A nanobody against a putative quinol monooxygenase

We begin with a nanobody of 113 residues, seated across a helical stretch and a neighbouring strand of its target, a putative quinol monooxygenase from Pontibacter. None of these binders was made or tested, so structures and outcomes alike are predictions.

Here is the target: MLYIIGIIKIQSEAIETLLALFEPLVSATRLEPGCHRYEVHRTTSDPAVFIMMEEFQSEEDFQAHSQSEHFQKFASSIQPLLAEPLQIYITQQIF

And here is the starting nanobody: EVQLVESGGGVVQPGGSLRLSCVASRIISRDDNMAWYRQTPGNQRDWLATIYPLDDKLYADSVKGRFTVSRDNAKNTVYLQMNSLRPEDTALYYCRDNRRGYWGQGTLVTVSS

A model of the two together, with the target as the first chain:
Amino acid sequence: MLYIIGIIKIQSEAIETLLALFEPLVSATRLEPGCHRYEVHRTTSDPAVFIMMEEFQSEEDFQAHSQSEHFQKFASSIQPLLAEPLQIYITQQIF
Amino acid sequence: EVQLVESGGGVVQPGGSLRLSCVASRIISRDDNMAWYRQTPGNQRDWLATIYPLDDKLYADSVKGRFTVSRDNAKNTVYLQMNSLRPEDTALYYCRDNRRGYWGQGTLVTVSS
């Protein structure tokens, strides 16, 4: 099981655009055979900061996700809207 | 703190190729998030490509199919292979350590006949 944490800091004026872009990404990602969890969380302290909480069966399944059309389209679309570059952490559970 | 040094820029004819290198002062791992940007005078830096953890790659539409980002972790180096170069690719090219926010000083690419 591969655990992914993504941090998206968006420009304040682009929040509604990001919310609209999440919907097709999440819907398509949850249909991937290797996807066990795919959630978008917004921080309570900053409405422009979002946390992706993801679980994939394997590194191969995560790579299939990252190479998918739905992910590539999302990632490319948000690049000009970011306040800071996307942060992606590959993690494993230790407790 | 991280120092990034770009190299491999130069003058090339349209349709030519160049390979840029970005050498980091610390170990680059498969978990690092490294990017290439370019800048023309009077403009903001334009994002070109990012190499993410597990060597996943993302490209701007303007360079997709012509540019390839890669890394060699044994050499602490990120590369940008640029093919089918056009005059509009003339710019100062930067690499960036996205996780830590460091920029290199840049390497100049000039595409002219």
């Amino acid at each position: 099981m591969l655990y992914i944490i993504g941090i998206i800091k968006i420009q304040s004026e682009a929040i509604e655009t990001l919310l609209a872009l999440f919907e097709p990404l999440v819907s398509a990602t949850r249909l991937e055979p290797g996807c066990h969890r795919y959630e978008v969380h917004r921080t309570t302290s900053d409405p422009a900061v979002f946390i992706m909480m993801e679980e994939f069966q394997s590194e191969e399944d995560f790579q299939a996700h990252s190479q998918s059309e739905h992910f590539q389209k999302f990632a490319s679309s948000i690049q000009p809207l970011l306040a800071e570059p996307l942060q992606i952490y590959i993690t494993q559970q230790i407790f | 703190e991280v120092q990034l040094v770009e190299s491999g820029g130069g003058v090339v004819q349209p349709g030519g190729s160049l390979r840029l290198s970005c050498v980091a002062s610390r170990i680059i791992s498969r978990d690092d998030n490294m990017a290439w940007y370019r800048q023309t005078p009077g403009n903001q830096r334009d994002w070109l490509a990012t190499i993410y953890p597990l060597d996943d790659k993302l490209y701007a539409d303007s360079v997709k199919g012509r540019f390839t980002v890669s890394r060699d972790n044994a050499k602490n180096t990120v590369y940008l292979q640029m093919n089918s170069l056009r005059p509009e690719d003339t710019a100062l090219y930067y690499c960036r350590d996205n996780r830590r926010g460091y920029w290199g000083q840049g390497t100049l690419v000039t595409v002219s006949s």

We number straight along each chain, without an antibody numbering scheme. The binder's CDR2 covers the helices, from target Glu59 to Gln79, and reaches Ile88 and Ile90 on the strand. CDR3 follows the target from Pro85 to Tyr89. In CDR1, Arg30 forms a salt bridge with target Glu59, and Asn33 hydrogen-bonds to the backbone of target Leu86. Framework Trp47 rests against target Gln79. Each mutant is built on, and compared with, the best design so far, which we call the parent.

1. When introduced into this binder, asparagine 33 to methionine is predicted to impair binding severely. Asparagine's amide bonds to the backbone of target Leu86, and methionine has no equivalent group. That may explain the loss, although the mutant cannot be placed reliably on the target. We keep the starting design.

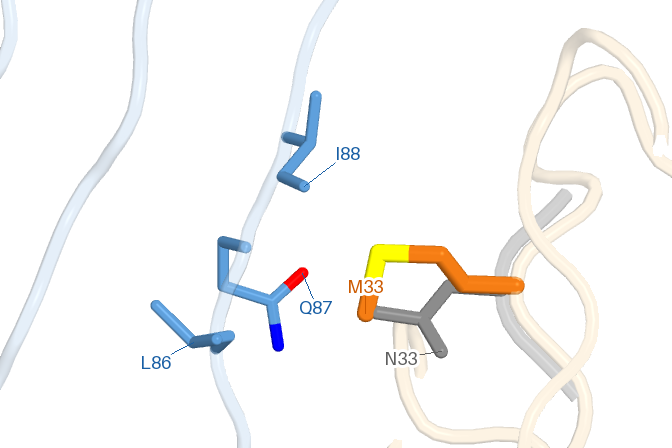
Asparagine 33 to methionine, laid onto the parent's pose, with the old side chain gray, the new one orange, and target Leu86, Gln87 and Ile88 blue. In every panel, a dashed line is a polar contact in that particular model; the text goes by what most predictions agree on, which may be fewer bonds.

2. Once we change leucine 54 to valine, the modelled interaction weakens. Leucine lies against target Glu59, Gln63 and Ile90, while its backbone bonds to Gln63. Valine is also hydrophobic but may be too short to span these residues; its position is too uncertain to tell. Leucine stays.

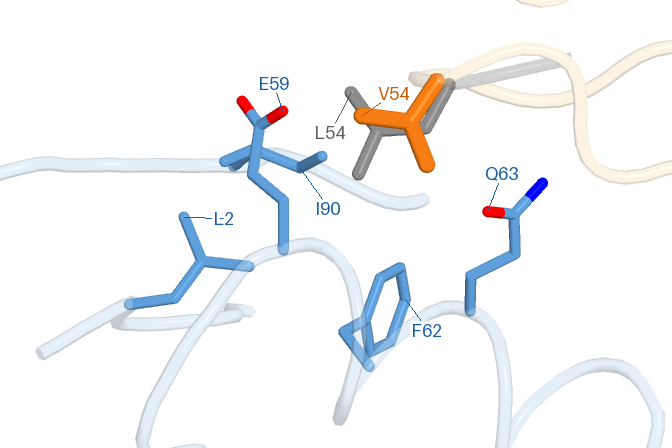
Leucine 54 to valine, with target Glu59, Phe62, Gln63 and Ile90.

3. With serine 29 to threonine and aspartate 56 to phenylalanine, affinity is estimated to be higher than the parent's. Position 29 has no lasting contact before or after. At 56, the hydrogen bond to target Ser66 goes, but the new ring still touches that serine and reaches Phe62, Phe71 and Ile88. Covering this hydrophobic patch probably drives the gain, though the mutations are not tested separately. Binder Leu58 loses contact with target Gln72. Both mutations enter the new parent.

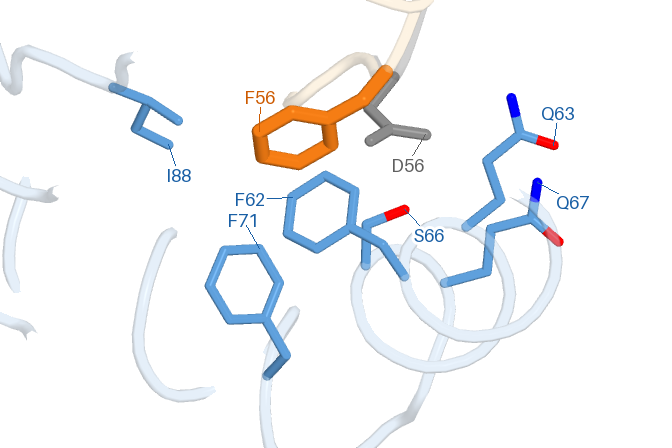
Aspartate 56 to phenylalanine, with target Phe62, Ser66, Phe71 and Ile88.

4. Introduced together, tyrosine 52 to lysine and lysine 57 to leucine are a major setback for predicted binding. In this parent, binder Tyr52 lies on target Leu86 and Ile88, while binder Lys57 only grazes target Gln72. A charge on those nonpolar side chains could be costly, but with paired mutations and no trustworthy pose, that remains a guess. Neither is kept.

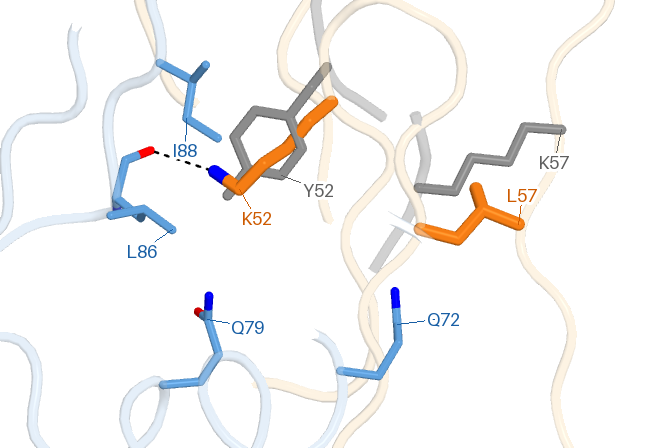
Tyrosine 52 to lysine and lysine 57 to leucine, with target Gln72, Gln79, Leu86 and Ile88.

5. In silico, tyrosine 59 to phenylalanine with asparagine 98 to aspartate leaves affinity on par with the parent's. Either ring at 59 just brushes target Ser76. Residue 98 still touches target Pro85 and bonds to Gln87 through its own backbone, which may be why the swap is tolerated. Binder Arg96 loses contact with target Pro85. The parent stands.

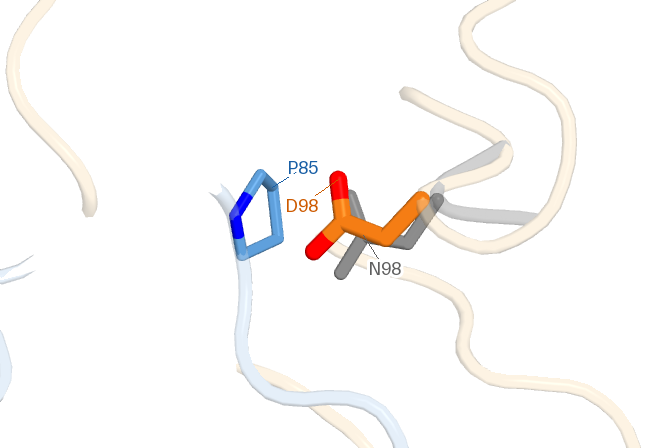
Asparagine 98 to aspartate, beside target Pro85.

6. When introduced into the parent, phenylalanine 56 to tyrosine and tyrosine 59 to lysine are expected to impair binding. The ring at 56 keeps target Ser66 and Phe71 but loses Phe62 and Ile88, and residue 59 gives up its faint touch on target Ser76. The added hydroxyl may sit poorly in the hydrophobic patch, although the lysine could contribute. We leave both behind.

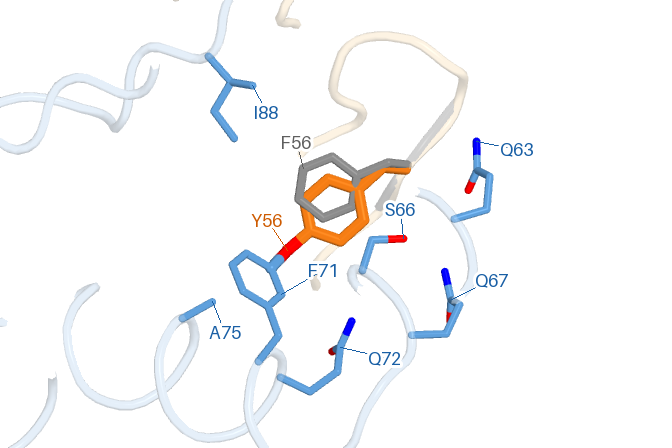
Phenylalanine 56 to tyrosine, with target Ser66, Phe71, Gln72 and Ile88.

7. Once phenylalanine 56 to tyrosine is paired with tyrosine 59 to phenylalanine, the computed interaction weakens. Both positions keep their neighbours, so the contacts do not explain it. Since phenylalanine 59 is tolerated in mutant 5, suspicion falls on tyrosine 56, perhaps because its hydroxyl is costly to remove from water. The parent is unchanged.

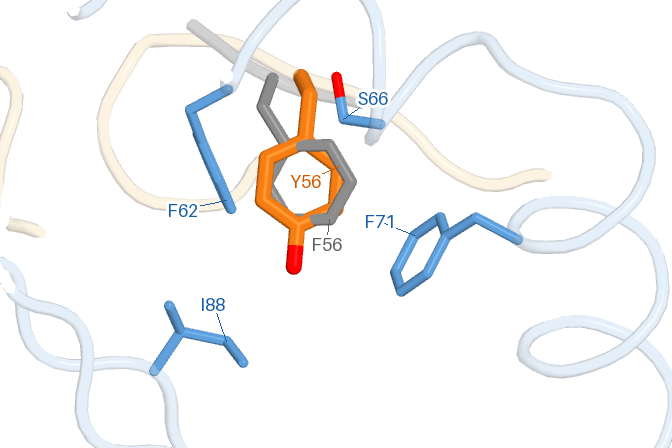
Phenylalanine 56 to tyrosine, with target Phe62, Ser66, Phe71 and Ile88.

8. For phenylalanine 56 to tyrosine with arginine 99 to aspartate, affinity is estimated to be far lower than the parent's. The ring at 56 retains its contacts. Arginine 99 bonds to target Gln87 and the backbone of Ile88 and leans on Tyr89, whereas the short, acidic aspartate only skims Tyr89. Binder Asn98 also loses its backbone bond to target Gln87. This loosening along the strand plausibly explains the steeper fall than in mutants 6 and 7. We discard the pair.

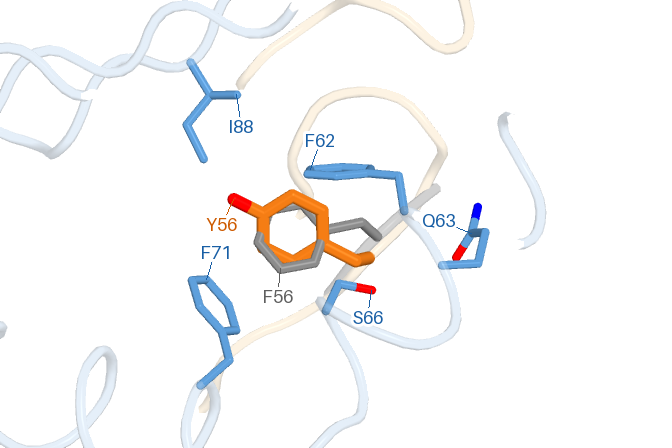
Phenylalanine 56 to tyrosine, with target Phe62, Gln63, Ser66, Phe71 and Ile88.

9. Introduced alone, tyrosine 52 to valine is a setback for modelled binding. Tyrosine covers target Leu86 and Ile88, while valine reaches only Ile88. Being nonpolar seems insufficient here without enough length, and we stay with the parent.

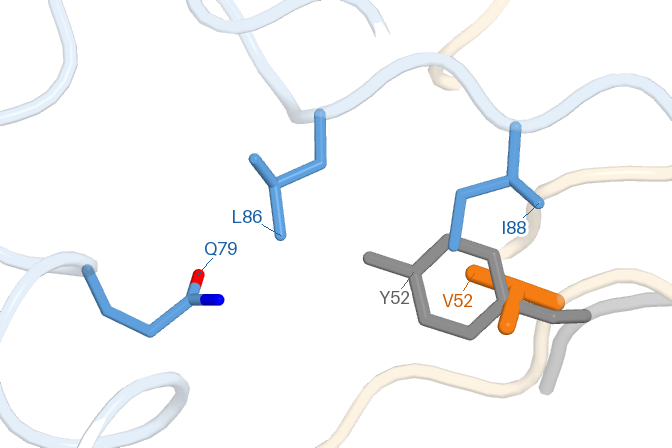
Tyrosine 52 to valine, with target Gln79, Leu86 and Ile88.

10. With tyrosine 52 to methionine, computed affinity improves over the parent's. Methionine touches target Leu86 and Ile88 just as tyrosine does, so the contacts alone cannot account for the gain. Its flexible, nonpolar chain may settle against these branched side chains more comfortably than a rigid ring. This mutant becomes the parent.

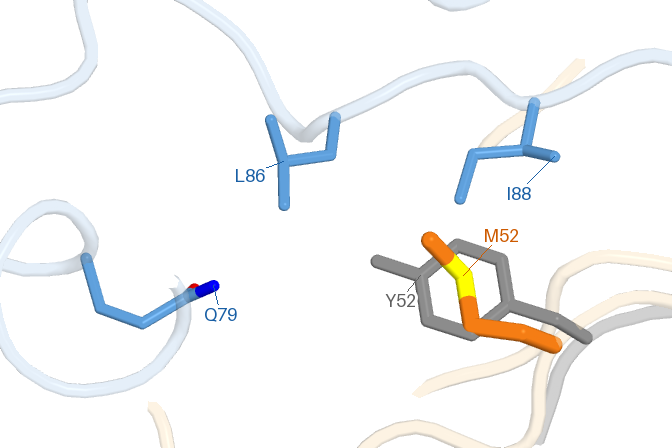
Tyrosine 52 to methionine, with target Gln79, Leu86 and Ile88.

11. When introduced into this binder, asparagine 33 to glutamine is predicted to improve binding. The amide keeps its bond to the backbone of target Leu86 and now also bonds to the backbone of Ile88. An extra methylene apparently supplies the reach for a group that can both donate and accept hydrogen bonds. Nearby, binder Arg99 regains a bond to target Gln87 that the immediate parent lacks. We carry glutamine forward.

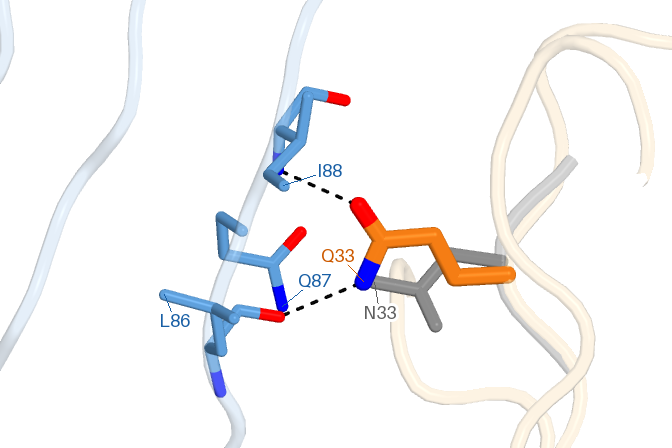
Asparagine 33 to glutamine, with target Leu86, Gln87 and Ile88.

12. Once phenylalanine 56 to leucine and arginine 96 to isoleucine are introduced, the predicted interaction weakens sharply. Leucine keeps target Ser66 and Phe71 but misses Phe62 and Ile88, and isoleucine lacks arginine's contact with target Pro85. Binder Leu54 loses its backbone bond to target Gln63, although binder Trp47 picks up target Ser76. Leucine probably underfills the patch, but we cannot divide the damage between the mutations. Neither survives.

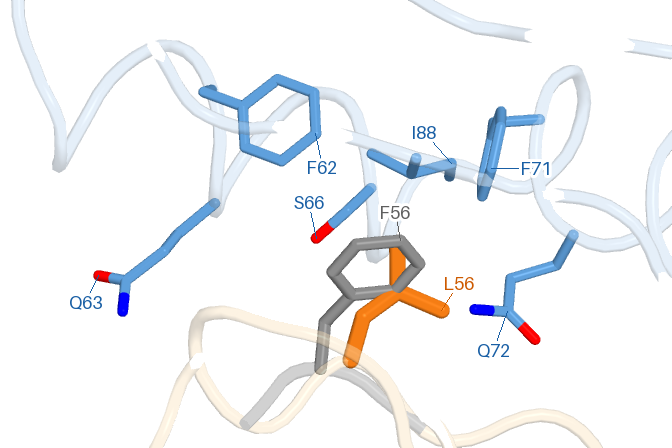
Phenylalanine 56 to leucine, with target Phe62, Ser66, Phe71 and Ile88.

13. The mutant combining proline 53 to valine and arginine 100 to threonine has a higher estimated affinity than the parent. Proline touches target Ile90, and valine adds Ile88, extending the hydrophobic contact along the strand. Binder Trp47 also gains target Ser76. Position 100 makes no persistent contact in either form, so valine is the likelier contributor, though an indirect effect of threonine is possible. Both pass into the new parent.

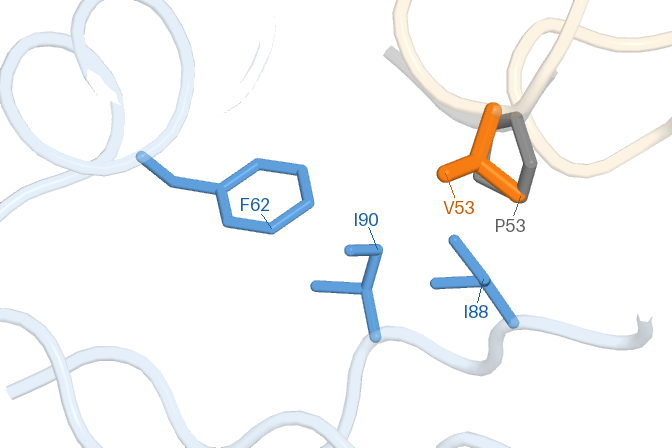
Proline 53 to valine, with target Phe62, Ile88 and Ile90.

14. Introduced at this point, the reversal of methionine 52 to tyrosine is a setback for predicted binding. Target Leu86 and Ile88 remain covered, but target Ser76 loses its contact with binder Trp47 and a bond that the parent makes through the backbone of binder Tyr59. The bulkier ring may shift how the nanobody sits. This agrees with mutant 10, and methionine stays.

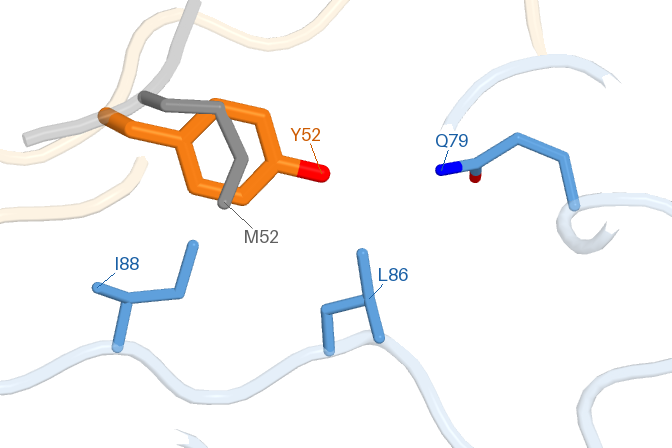
Methionine 52 to tyrosine, with target Gln79, Leu86 and Ile88.

15. In silico, arginine 99 to glycine sends affinity far below the parent's. Its contacts with target Gln87, Ile88 and Tyr89 disappear, and the loss spreads. Binder Gln33 releases the backbone of target Ile88, binder Arg96 leaves target Pro85, and binder Asn98 loses its bond to target Gln87. Arginine appears to steady this whole side of the interface, and we retain it.

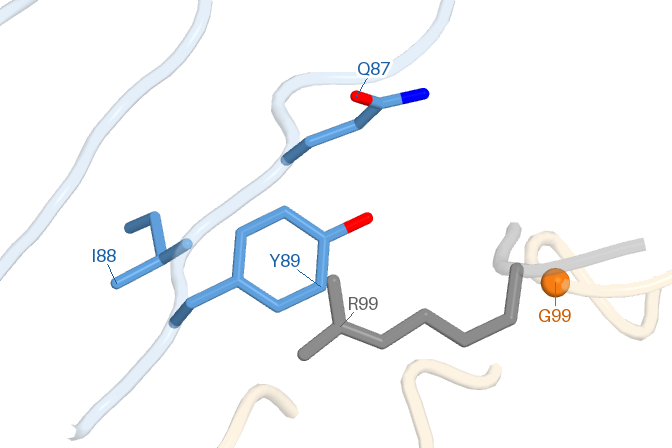
Arginine 99 to glycine, with target Gln87, Ile88 and Tyr89.

16. When introduced into the same parent, arginine 99 to serine is expected to impair binding greatly. The same direct and neighbouring contacts vanish as with glycine. That argues against glycine's flexibility as the sole cause, and suggests that a small polar group cannot replace arginine's long chain and hydrogen-bonding tip. Arginine remains.

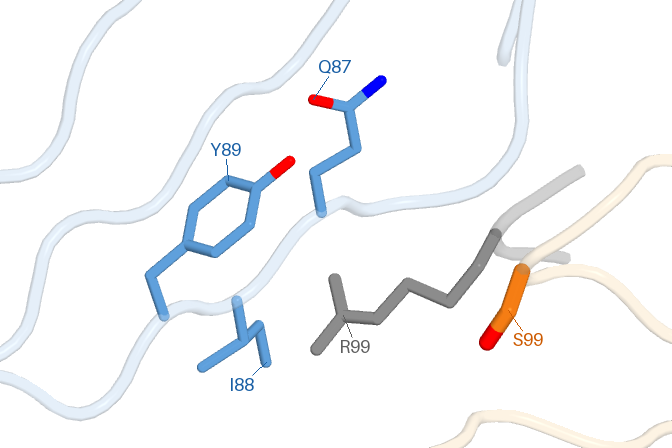
Arginine 99 to serine, with target Gln87, Ile88 and Tyr89.

17. Once we change tyrosine 59 to serine, the modelled interaction persists essentially unaltered. This residue bonds to target Ser76 through its own backbone, and serine does the same, which probably makes the ring dispensable. With no clear gain, we keep the parent.

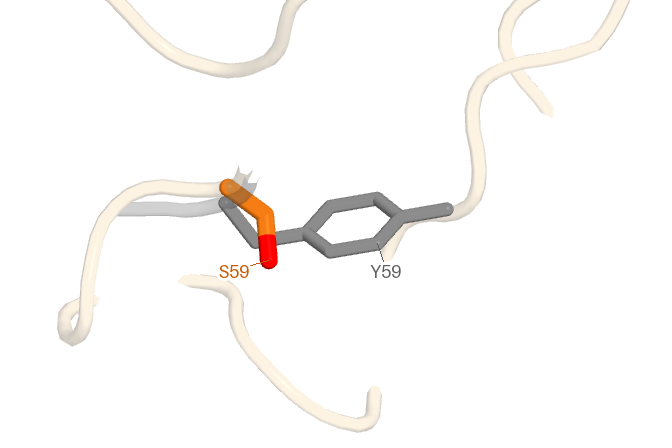
Tyrosine 59 to serine, with no target residue near enough to be drawn.

18. With lysine 57 to leucine and leucine 58 to threonine, affinity is estimated to be lower than the parent's. Residue 57 keeps a backbone bond to target Gln72, and residue 58 still meets target Ala75, but binder Tyr59 loses its bond to target Ser76. The smaller, more polar threonine may support this segment less well, though leucine 57 could also be responsible. Neither is adopted.

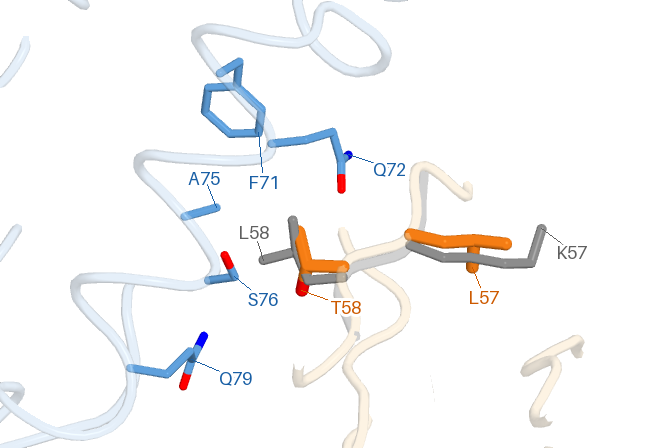
Lysine 57 to leucine and leucine 58 to threonine, with target Gln72, Ala75 and Ser76.

So the best design is mutant 13, predicted to bind far better than the start, with a confidently modelled interface. It carries serine 29 to threonine, asparagine 33 to glutamine, tyrosine 52 to methionine, proline 53 to valine, aspartate 56 to phenylalanine and arginine 100 to threonine.

Here is its sequence: EVQLVESGGGVVQPGGSLRLSCVASRIITRDDQMAWYRQTPGNQRDWLATIMVLDFKLYADSVKGRFTVSRDNAKNTVYLQMNSLRPEDTALYYCRDNRTGYWGQGTLVTVSS

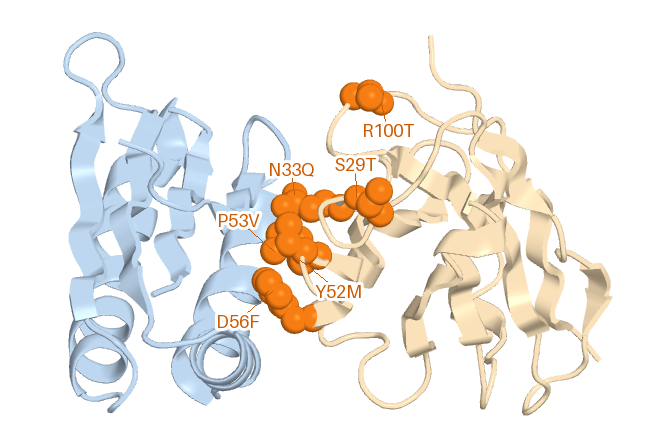
The whole final complex, with the target pale blue, the binder pale orange, and side chains that differ from the start as orange spheres.

What, then, does this target want? First, the predictions favor well-fitted nonpolar side chains over its Phe62, Phe71, Leu86, Ile88 and Ile90. On the binder, that means methionine at 52, leucine at 54, phenylalanine at 56 and valine at 53, remembering that the last two each arrive with a companion mutation. Second, they favor polar side chains long enough to reach the target's backbone around Leu86 and Ile88, namely binder glutamine 33 and arginine 99. Around this core, the binder keeps Arg30 paired with target Glu59, while its positions 59 and 98 bond through their backbones and appear more forgiving.

On the binder, the predictions disfavor shortening 54 or 99, replacing the amide at 33 with methionine, and putting valine at 52 or returning it to tyrosine. From paired mutations, they also caution against lysine at 52, tyrosine or leucine at 56, and leucine 57 with threonine 58. What they favor is a binder that covers the hydrophobic patch closely and holds the adjoining strand with hydrogen bonds.